Designing a minibinder against a MarR family transcriptional regulator

The site on this MarR family DNA-binding regulator posed a mixed chemical problem. Its helices and loops placed arginines, lysine and histidines among hydrophobic side chains and exposed backbone groups, so a binder had to cover greasy patches without stranding polar ones.

Target sequence: MVIEKKINTASVNLKSLDPLDHSLELLHFGFRGLTVEADRFLEARGLSRVHHRILYVIARADAISVGELATTLGVSNQALHRPLSHLFEQTLVQYTREPGRHRFKLLALSDAGAALEAEATERERRTLRDAFANTDADGQDAWRRVMLALAEHLN

Starting binder, 92 residues: SGGPWSDAEDFAPDDMATPQDQKSQKKDAKENIAEAKEYLRALPNATEEEIEYFVKRLDALLARLQSGEINYHEFMNEFEAIVEEIYEVADR

The predicted pose of the binder on its target:
């Protein structure tokens, strides 16, 4: 009853009829709640969640090519091209060369791209941290186990 | 409409590439080929025979994209494979 009043989507009141249906709804709205602040931040700058994902992977990759990026994201090079081109146009990503291996056309974030990625990701990190404060380490570990089990269906 | 929990669905489908997208992709492909050739020719340990071999393969790959025989995804996959072979020469 109290939980039903906390989820209000534009005058539609959701009800929890079944524990599994409730869990499905929580996964959906929980993800939206996790990402809303980062998405708002990005939207104000003409960017989307797709751009955030690209910046996120590049920031954490050790010398990644465009093809490797597409593979990591699980998308075709065609699907990657437009959003990646936009990031280049905004000077958020750039090419660099890996010393010692002489590889060319490796992706890196510019200083501006790194700052933007960090700001977007920190908004998600803060939201997750606040949510985790409602449980303990065992609860956080249980959540990770469930999420891993769900994610394994992608393979 | 795509569900909010699929990152792959957040990307445009391949069949939604506009003429402008295709033009941009072909321009990018030409630049990739030119840069690979420049890199290859600058390698101190590449033989003239190796340079000719890779240049022919890069030119043929670009021609296949230009003719429509392959799409941009197929082009990039094969391009990356050729570049990995060039790196083997560089690492020698």
């Amino acid at each position: 009853m109290v939980i039903e009043k906390k989820i209000n989507t534009a005058s539609v009141n959701l009800k929890s009829l079944d524990p599994l249906d409730h869990s499905l709804e929580l996964l959906h709205f929980g993800f939206r709640g996790l990402t809303v602040e980062a998405d708002r931040f990005l939207e104000a700058r003409g960017l989307s969640r797709v751009h955030h994902r690209i910046l996120y992977v590049i920031a954490r990759a050790d010398a990644i090519s465009v093809g490797e990026l597409a593979t990591t994201l699980g998308v075709s090079n065609q699907a990657l091209h437009r959003p990646l081109s936009h990031l280049f146009e905004q000077t958020l990503v750039q090419y660099t060369r890996e010393p010692g291996r002489h590889r060319f056309k490796l992706l890196a974030l510019s200083d501006a791209g790194a700052a933007l990625e960090a700001e977007a990701t920190e908004r998600e990190r803060r939201t997750l941290r606040d949510a985790f404060a409602n449980t303990d380490a065992d609860g956080q570990d249980a959540w990770r186990r469930v999420m891993l089990a769900l994610a394994e269906h992608l393979n | 409409s795509g569900g909010p929990w699929s990152d792959a669905e957040d990307f445009a489908p391949d069949d939604m590439a506009t003429p402008q997208d295709q033009k941009s992709q072909k321009k990018d492909a030409k630049e990739n080929i030119a840069e690979a050739k420049e890199y290859l020719r600058a390698l101190p340990n590449a033989t003239e025979e190796e340079i000719e071999y890779f240049v022919k393969r890069l030119d043929a790959l670009l021609a296949r994209l230009q003719s429509g025989e392959i799409n941009y995804h197929e082009f990039m996959n094969e391009f990356e494979a050729i570049v990995e072979e060039i790196y083997e020469v560089a690492d020698r």

The starting binder met the target through a long N-terminal loop and its first and third helices. All structures and outcomes here were computed rather than measured, with each mutation judged by how a predictive model rated the interface. Mutations refer to the binder, and each design was built on and compared with the incumbent, the best design up to that point.

Design 1. With Gly3Ser+His73Asn applied, predicted binding went up. In the N-terminal loop, Gly3 had made no steady contact, whereas Ser3 hydrogen-bonded to the backbone of target Thr72 and packed against Leu73. In helix 3, His73 had touched target Ser76 and Gln78 and hydrogen-bonded to Asn77. The smaller Asn73 bonded to the backbones of both Asn77 and Gln78, a role well suited to an amide. Other contacts shifted too, and neither mutation could be credited alone. Both were carried forward.

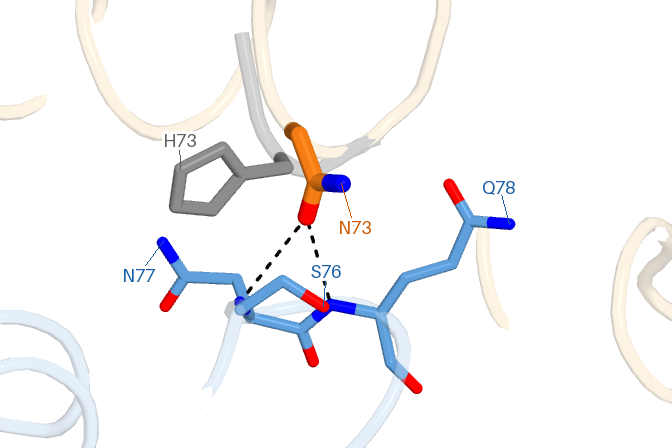
His73Asn beside target Ser76, Asn77 and Gln78, with the old side chain gray, the new one orange and target residues blue. The close-ups each come from a single predicted structure, whose polar contacts are dashed; only those that persist from model to model count as bonds in the text.

Design 2. The Phe11Leu variant was predicted to bind about as well as the incumbent. From the loop, Phe11 had covered a hydrophobic patch of target Val50, Val75, Ala79 and Pro83. Leucine reached only the two valines, which was apparently enough, even with a few other loop contacts lost. Phe11 stayed.

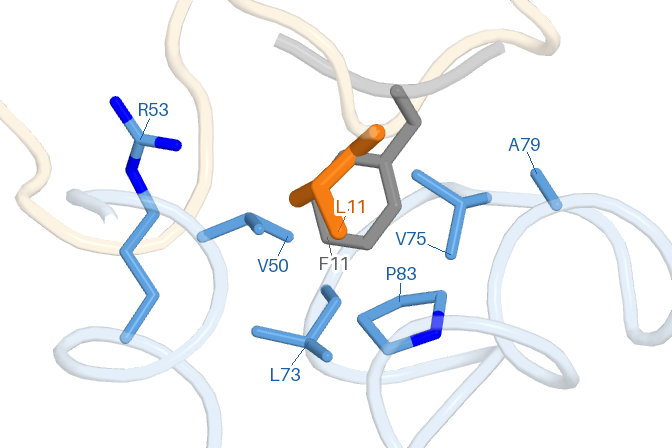
Phe11Leu with target Val50, Val75, Ala79 and Pro83.

Design 3. Predicted affinity after Thr18Val+Glu80Lys stood far below the incumbent's, and the model could not place the binder reliably. Loop residue Thr18 had only grazed target Arg82, while Glu80 in helix 3 had hydrogen-bonded to the backbone of target Gly67. Lysine cannot accept a hydrogen bond as a carboxylate does, but valine also removed a hydroxyl, and either change could have been responsible. Both were dropped.

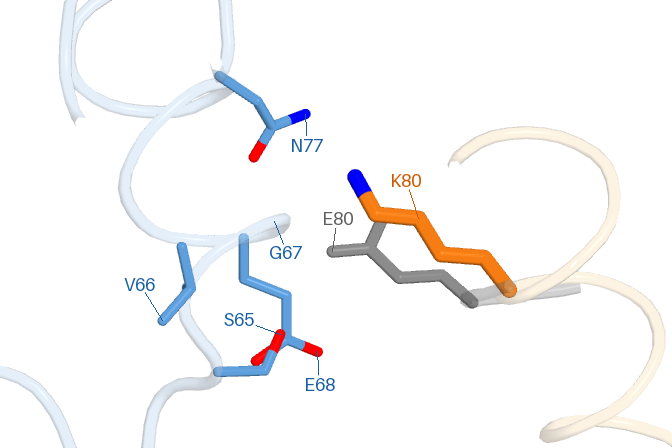
Glu80Lys laid onto the earlier pose, near target Val66, Gly67 and Glu68.

Design 4. Asp14Ile+Met76Leu came out far worse than the incumbent in predicted binding, with no dependable docked structure. Asp14 in the loop had hydrogen-bonded to target Ser76 and, through its own backbone, to Gln78. Met76 in helix 3 had rested against target Asn77. Isoleucine removed a polar group and leucine replaced a flexible chain with a branched one, but their effects could not be separated. Neither was kept.

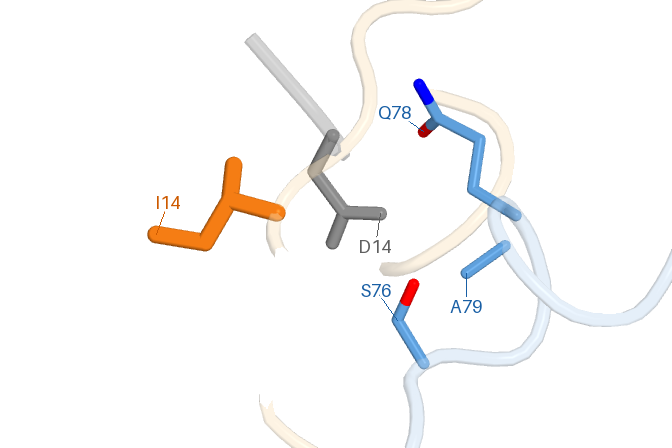
Asp14Ile laid onto the earlier pose, beside target Ser76, Gln78 and Ala79.

Design 5. When Glu35Asp was applied, predicted binding rose. Both versions of this helix 1 residue packed against target Phe104 and Lys105 and formed a salt bridge with the lysine, so the contacts did not explain the gain. Possibly the shorter acid held the same pairing with less freedom to lose. This design became the incumbent.

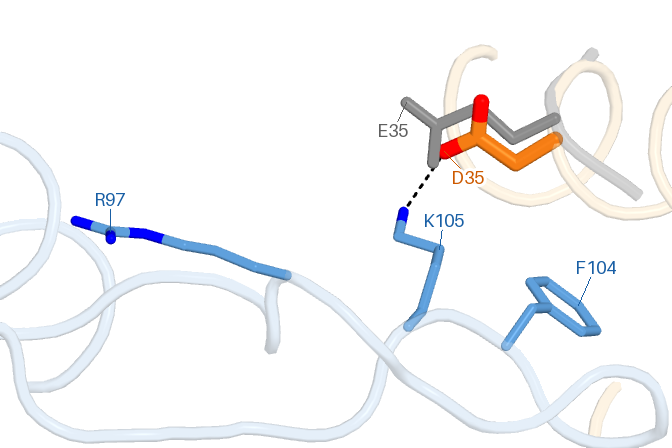
Glu35Asp with target Arg97, Phe104 and Lys105.

Design 6. The Thr18Tyr variant was a far worse predicted binder than the incumbent, and its placement was uncertain. Threonine's faint contact with target Arg82 did not account for so large a drop. Since both variants that replaced Thr18 fared badly, it may have helped shape the loop leading into helix 1. It was retained.

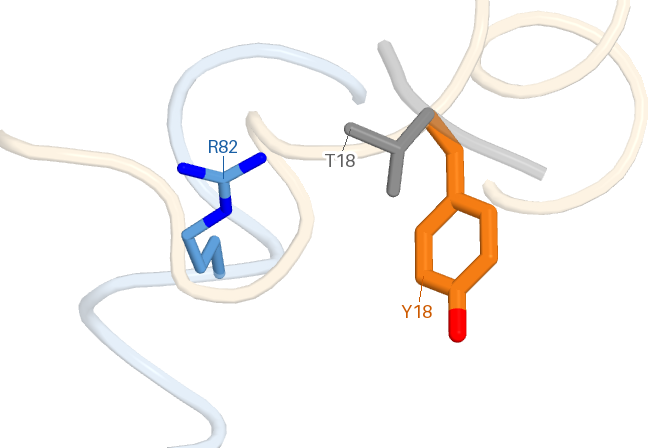
Thr18Tyr laid onto the earlier pose, near target Arg82.

Design 7. Expected affinity after Ala17Gly+Asn32Lys fell below the incumbent's. Loop position 17 brushed target Gln78 with either residue. In helix 1, Asn32 had hydrogen-bonded to target Lys105, whereas Lys32 only skimmed Tyr95 and Lys105. Trading that bond for a like charge was a plausible cost, though glycine could also have loosened the loop, where binder Asp14 lost contact with Gln78. The pair was discarded.

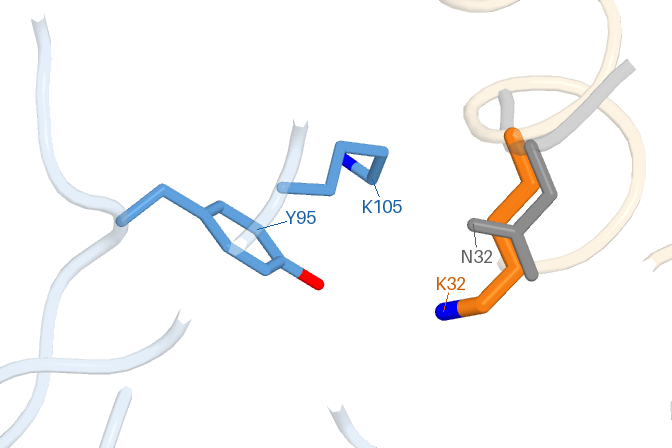
Asn32Lys with target Tyr95 and Lys105.

Design 8. Glu9Asp came out equivalent to the incumbent in modelled binding. Neither acid made steady contact from this loop position, so shortening the side chain had no partner to affect. Glu9 stayed.

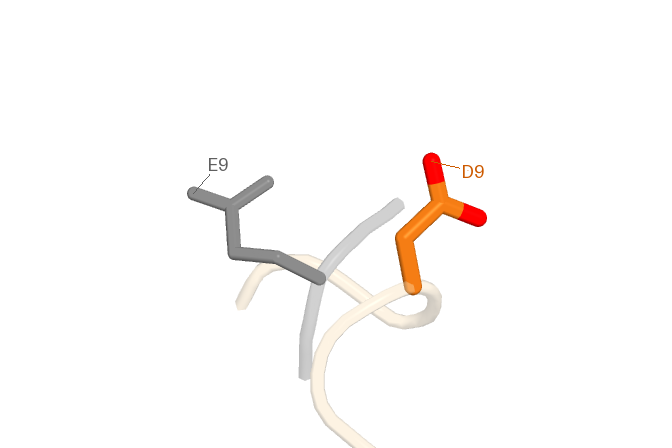
Glu9Asp with the old binder laid onto the new pose, and no target residue near enough to draw.

Design 9. With Asn73Leu applied, predicted binding dropped steeply, leaving no trustworthy pose. Asn73 had hydrogen-bonded to the backbones of target Asn77 and Gln78. Leucine is similar in size but cannot make such bonds. As histidine had also bonded here, the position seemed to need a polar side chain, and Asn73 remained.

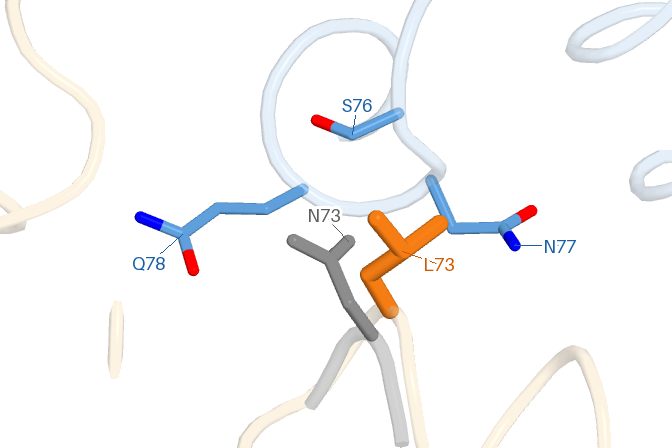
Asn73Leu laid onto the earlier pose, beside target Ser76, Asn77 and Gln78.

Design 10. The Gln25Phe variant was a better predicted binder than the incumbent. Gln25 in helix 1 had packed against target His81 without a hydrogen bond, and phenylalanine covered both His81 and Gln78. The broader nonpolar contact probably outweighed the loss of binder Trp5's packing on target Leu73 and binder Asp14's backbone bond to Gln78. Phe25 was carried forward.

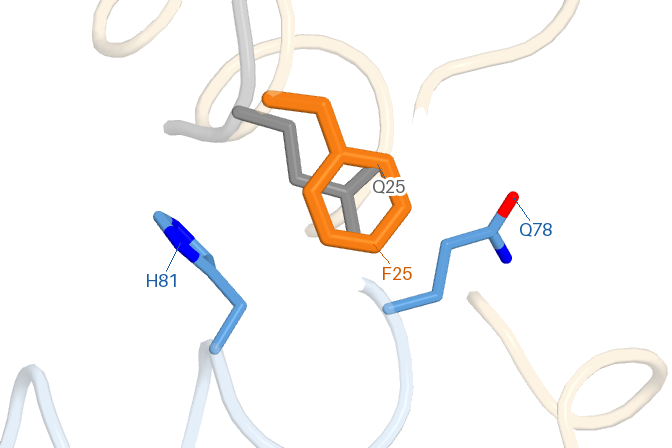
Gln25Phe with target Gln78 and His81.

Design 11. Computed affinity after Phe25Met stood level with the incumbent's. Methionine reached the same target residues, Gln78 and His81, and the backbone bond from binder Asp14 returned. This suggested that hydrophobic coverage mattered more than aromaticity. Phe25 stayed.

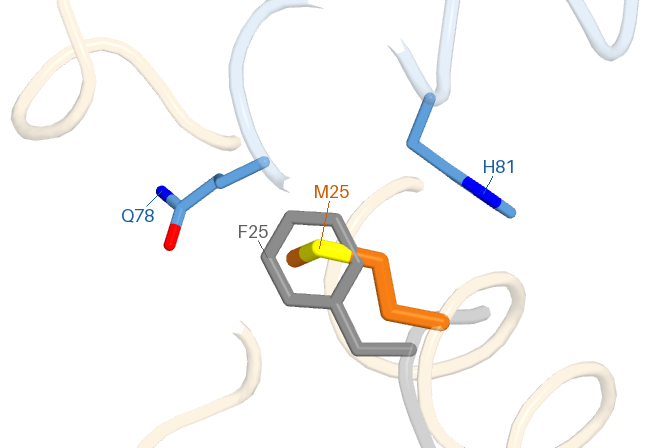
Phe25Met with target Gln78 and His81.

Design 12. Asp7Glu left predicted binding about where the incumbent had it. Asp7 in the loop had barely reached target Arg53, and the longer glutamate found no steady partner at all. An arginine nearby was evidently no guarantee of a salt bridge. The mutation was not kept.

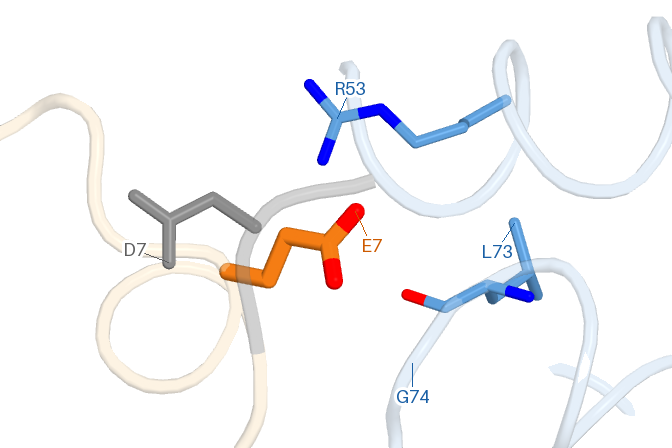
Asp7Glu near target Arg53, Leu73 and Gly74.

Design 13. When Asn77Met was applied, predicted binding stayed flat. The binder's Asn77, in helix 3, had only brushed the target's own Asn77, and methionine made no lasting contact. A greasier side chain seemed to have nothing to cover here, and the incumbent stood.

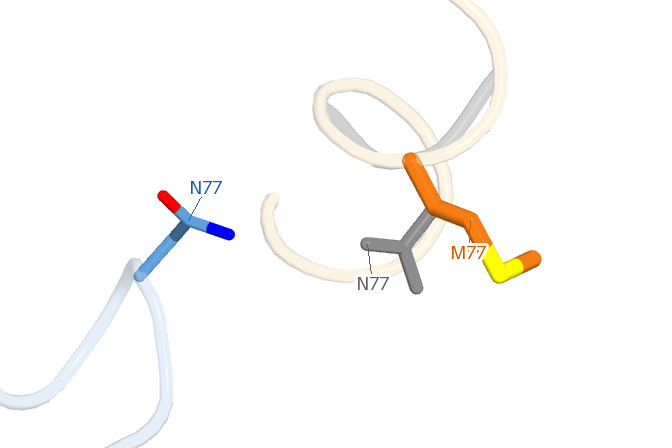
Binder Asn77Met near target Asn77.

Design 14. The Asp21Val variant was predicted to bind less well than the incumbent. Asp21 in helix 1 had formed a salt bridge with target Arg82, while valine had no steady contact. Losing the charge pair was the likely cause, so Asp21 was retained.

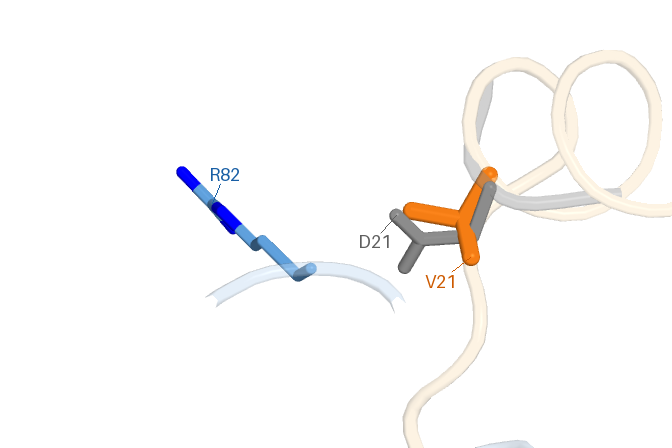
Asp21Val with target Arg82.

Design 15. Predicted affinity after Lys23Ala matched the incumbent's. This helix 1 position engaged the target with neither residue, and removing its positive charge made no evident difference. Lys23 stayed.

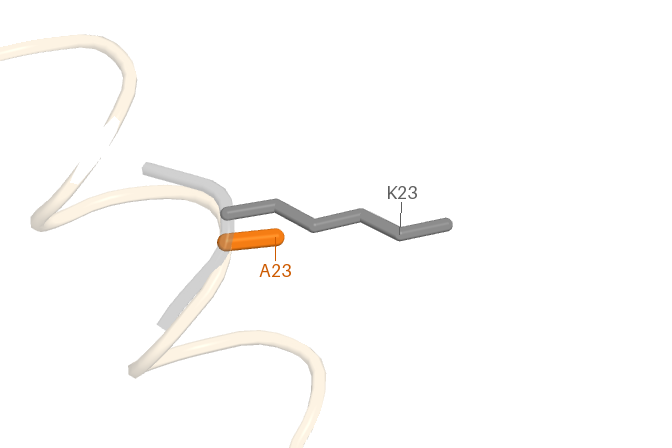
Lys23Ala, with no target residue near enough to draw.

Design 16. Tyr87Gln came out equivalent to the incumbent in predicted binding. Tyr87 in helix 3 had packed against target Arg103 and Phe104 and hydrogen-bonded to the Phe104 backbone. Glutamine kept the bond but lost the packing, while binder Phe79 gained contact with Phe104. The ring therefore looked dispensable, at least with the bond preserved. Tyr87 remained.

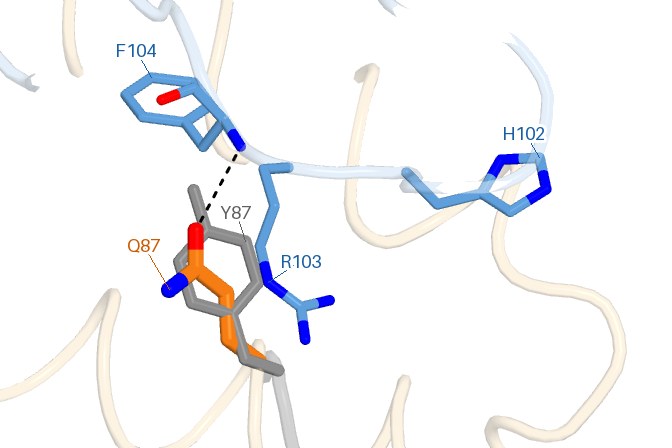
Tyr87Gln with target His102, Arg103 and Phe104.

Design 17. With Ser3His+Ala90Leu applied, predicted binding held steady. His3 gave up serine's contacts with target Thr72 and Leu73 and lay against Asn155 instead, while binder Trp5 picked up a backbone bond to Thr72. In helix 3, Ala90 had grazed target His102, whereas Leu90 packed against Arg101 and bonded to it through its own backbone. Gains and losses may have cancelled, and neither mutation was kept.

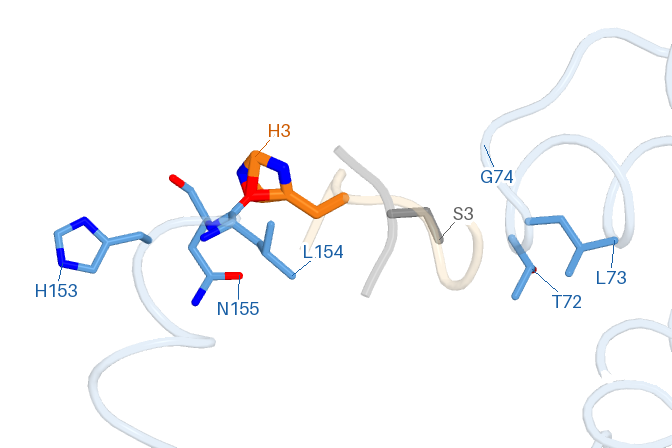
Ser3His with target Thr72, Leu73 and Asn155.

The best design overall was design 10, which carried Gly3Ser+Gln25Phe+Glu35Asp+His73Asn. Its predicted binding was far better than the starting binder's, and its interface was modelled with confidence.

Final sequence: SGSPWSDAEDFAPDDMATPQDQKSFKKDAKENIADAKEYLRALPNATEEEIEYFVKRLDALLARLQSGEINYNEFMNEFEAIVEEIYEVADR

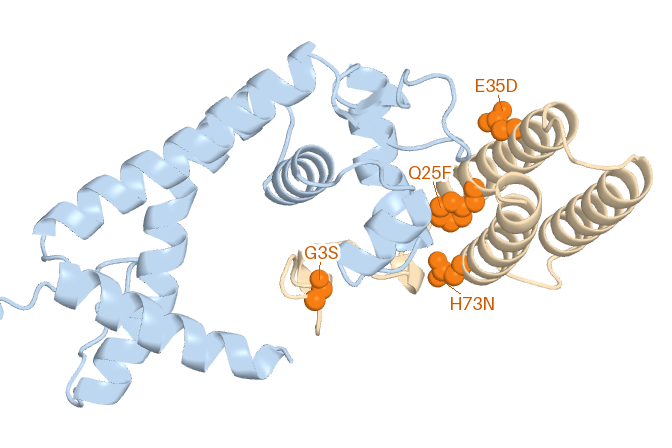
The final complex, with the target pale blue, the binder pale orange and side chains that differ from the start as orange spheres.

Taken together, the predictions favored a polar residue at binder position 73, as in Asn73, to bond with the backbone of target Asn77 and Gln78. They favored acids facing the target's positive charges, with Asp21 at Arg82 and aspartate over glutamate at position 35 beside Lys105. Hydrophobic side chains suited position 25 (Phe or Met, over target Gln78 and His81) and position 11 (Phe or Leu, over target Val50 and Val75). At position 87, either Tyr or Gln supplied the bond to the target's Phe104 backbone.

The predictions argued against leucine at 73, valine at 21 and tyrosine in place of Thr18. Binder Asp14, Asn32 and Glu80 also looked worth preserving for their hydrogen bonds, although each was changed only alongside another mutation. The substitutions tried at peripheral positions 7, 9, 23 and 77 brought no predicted benefit.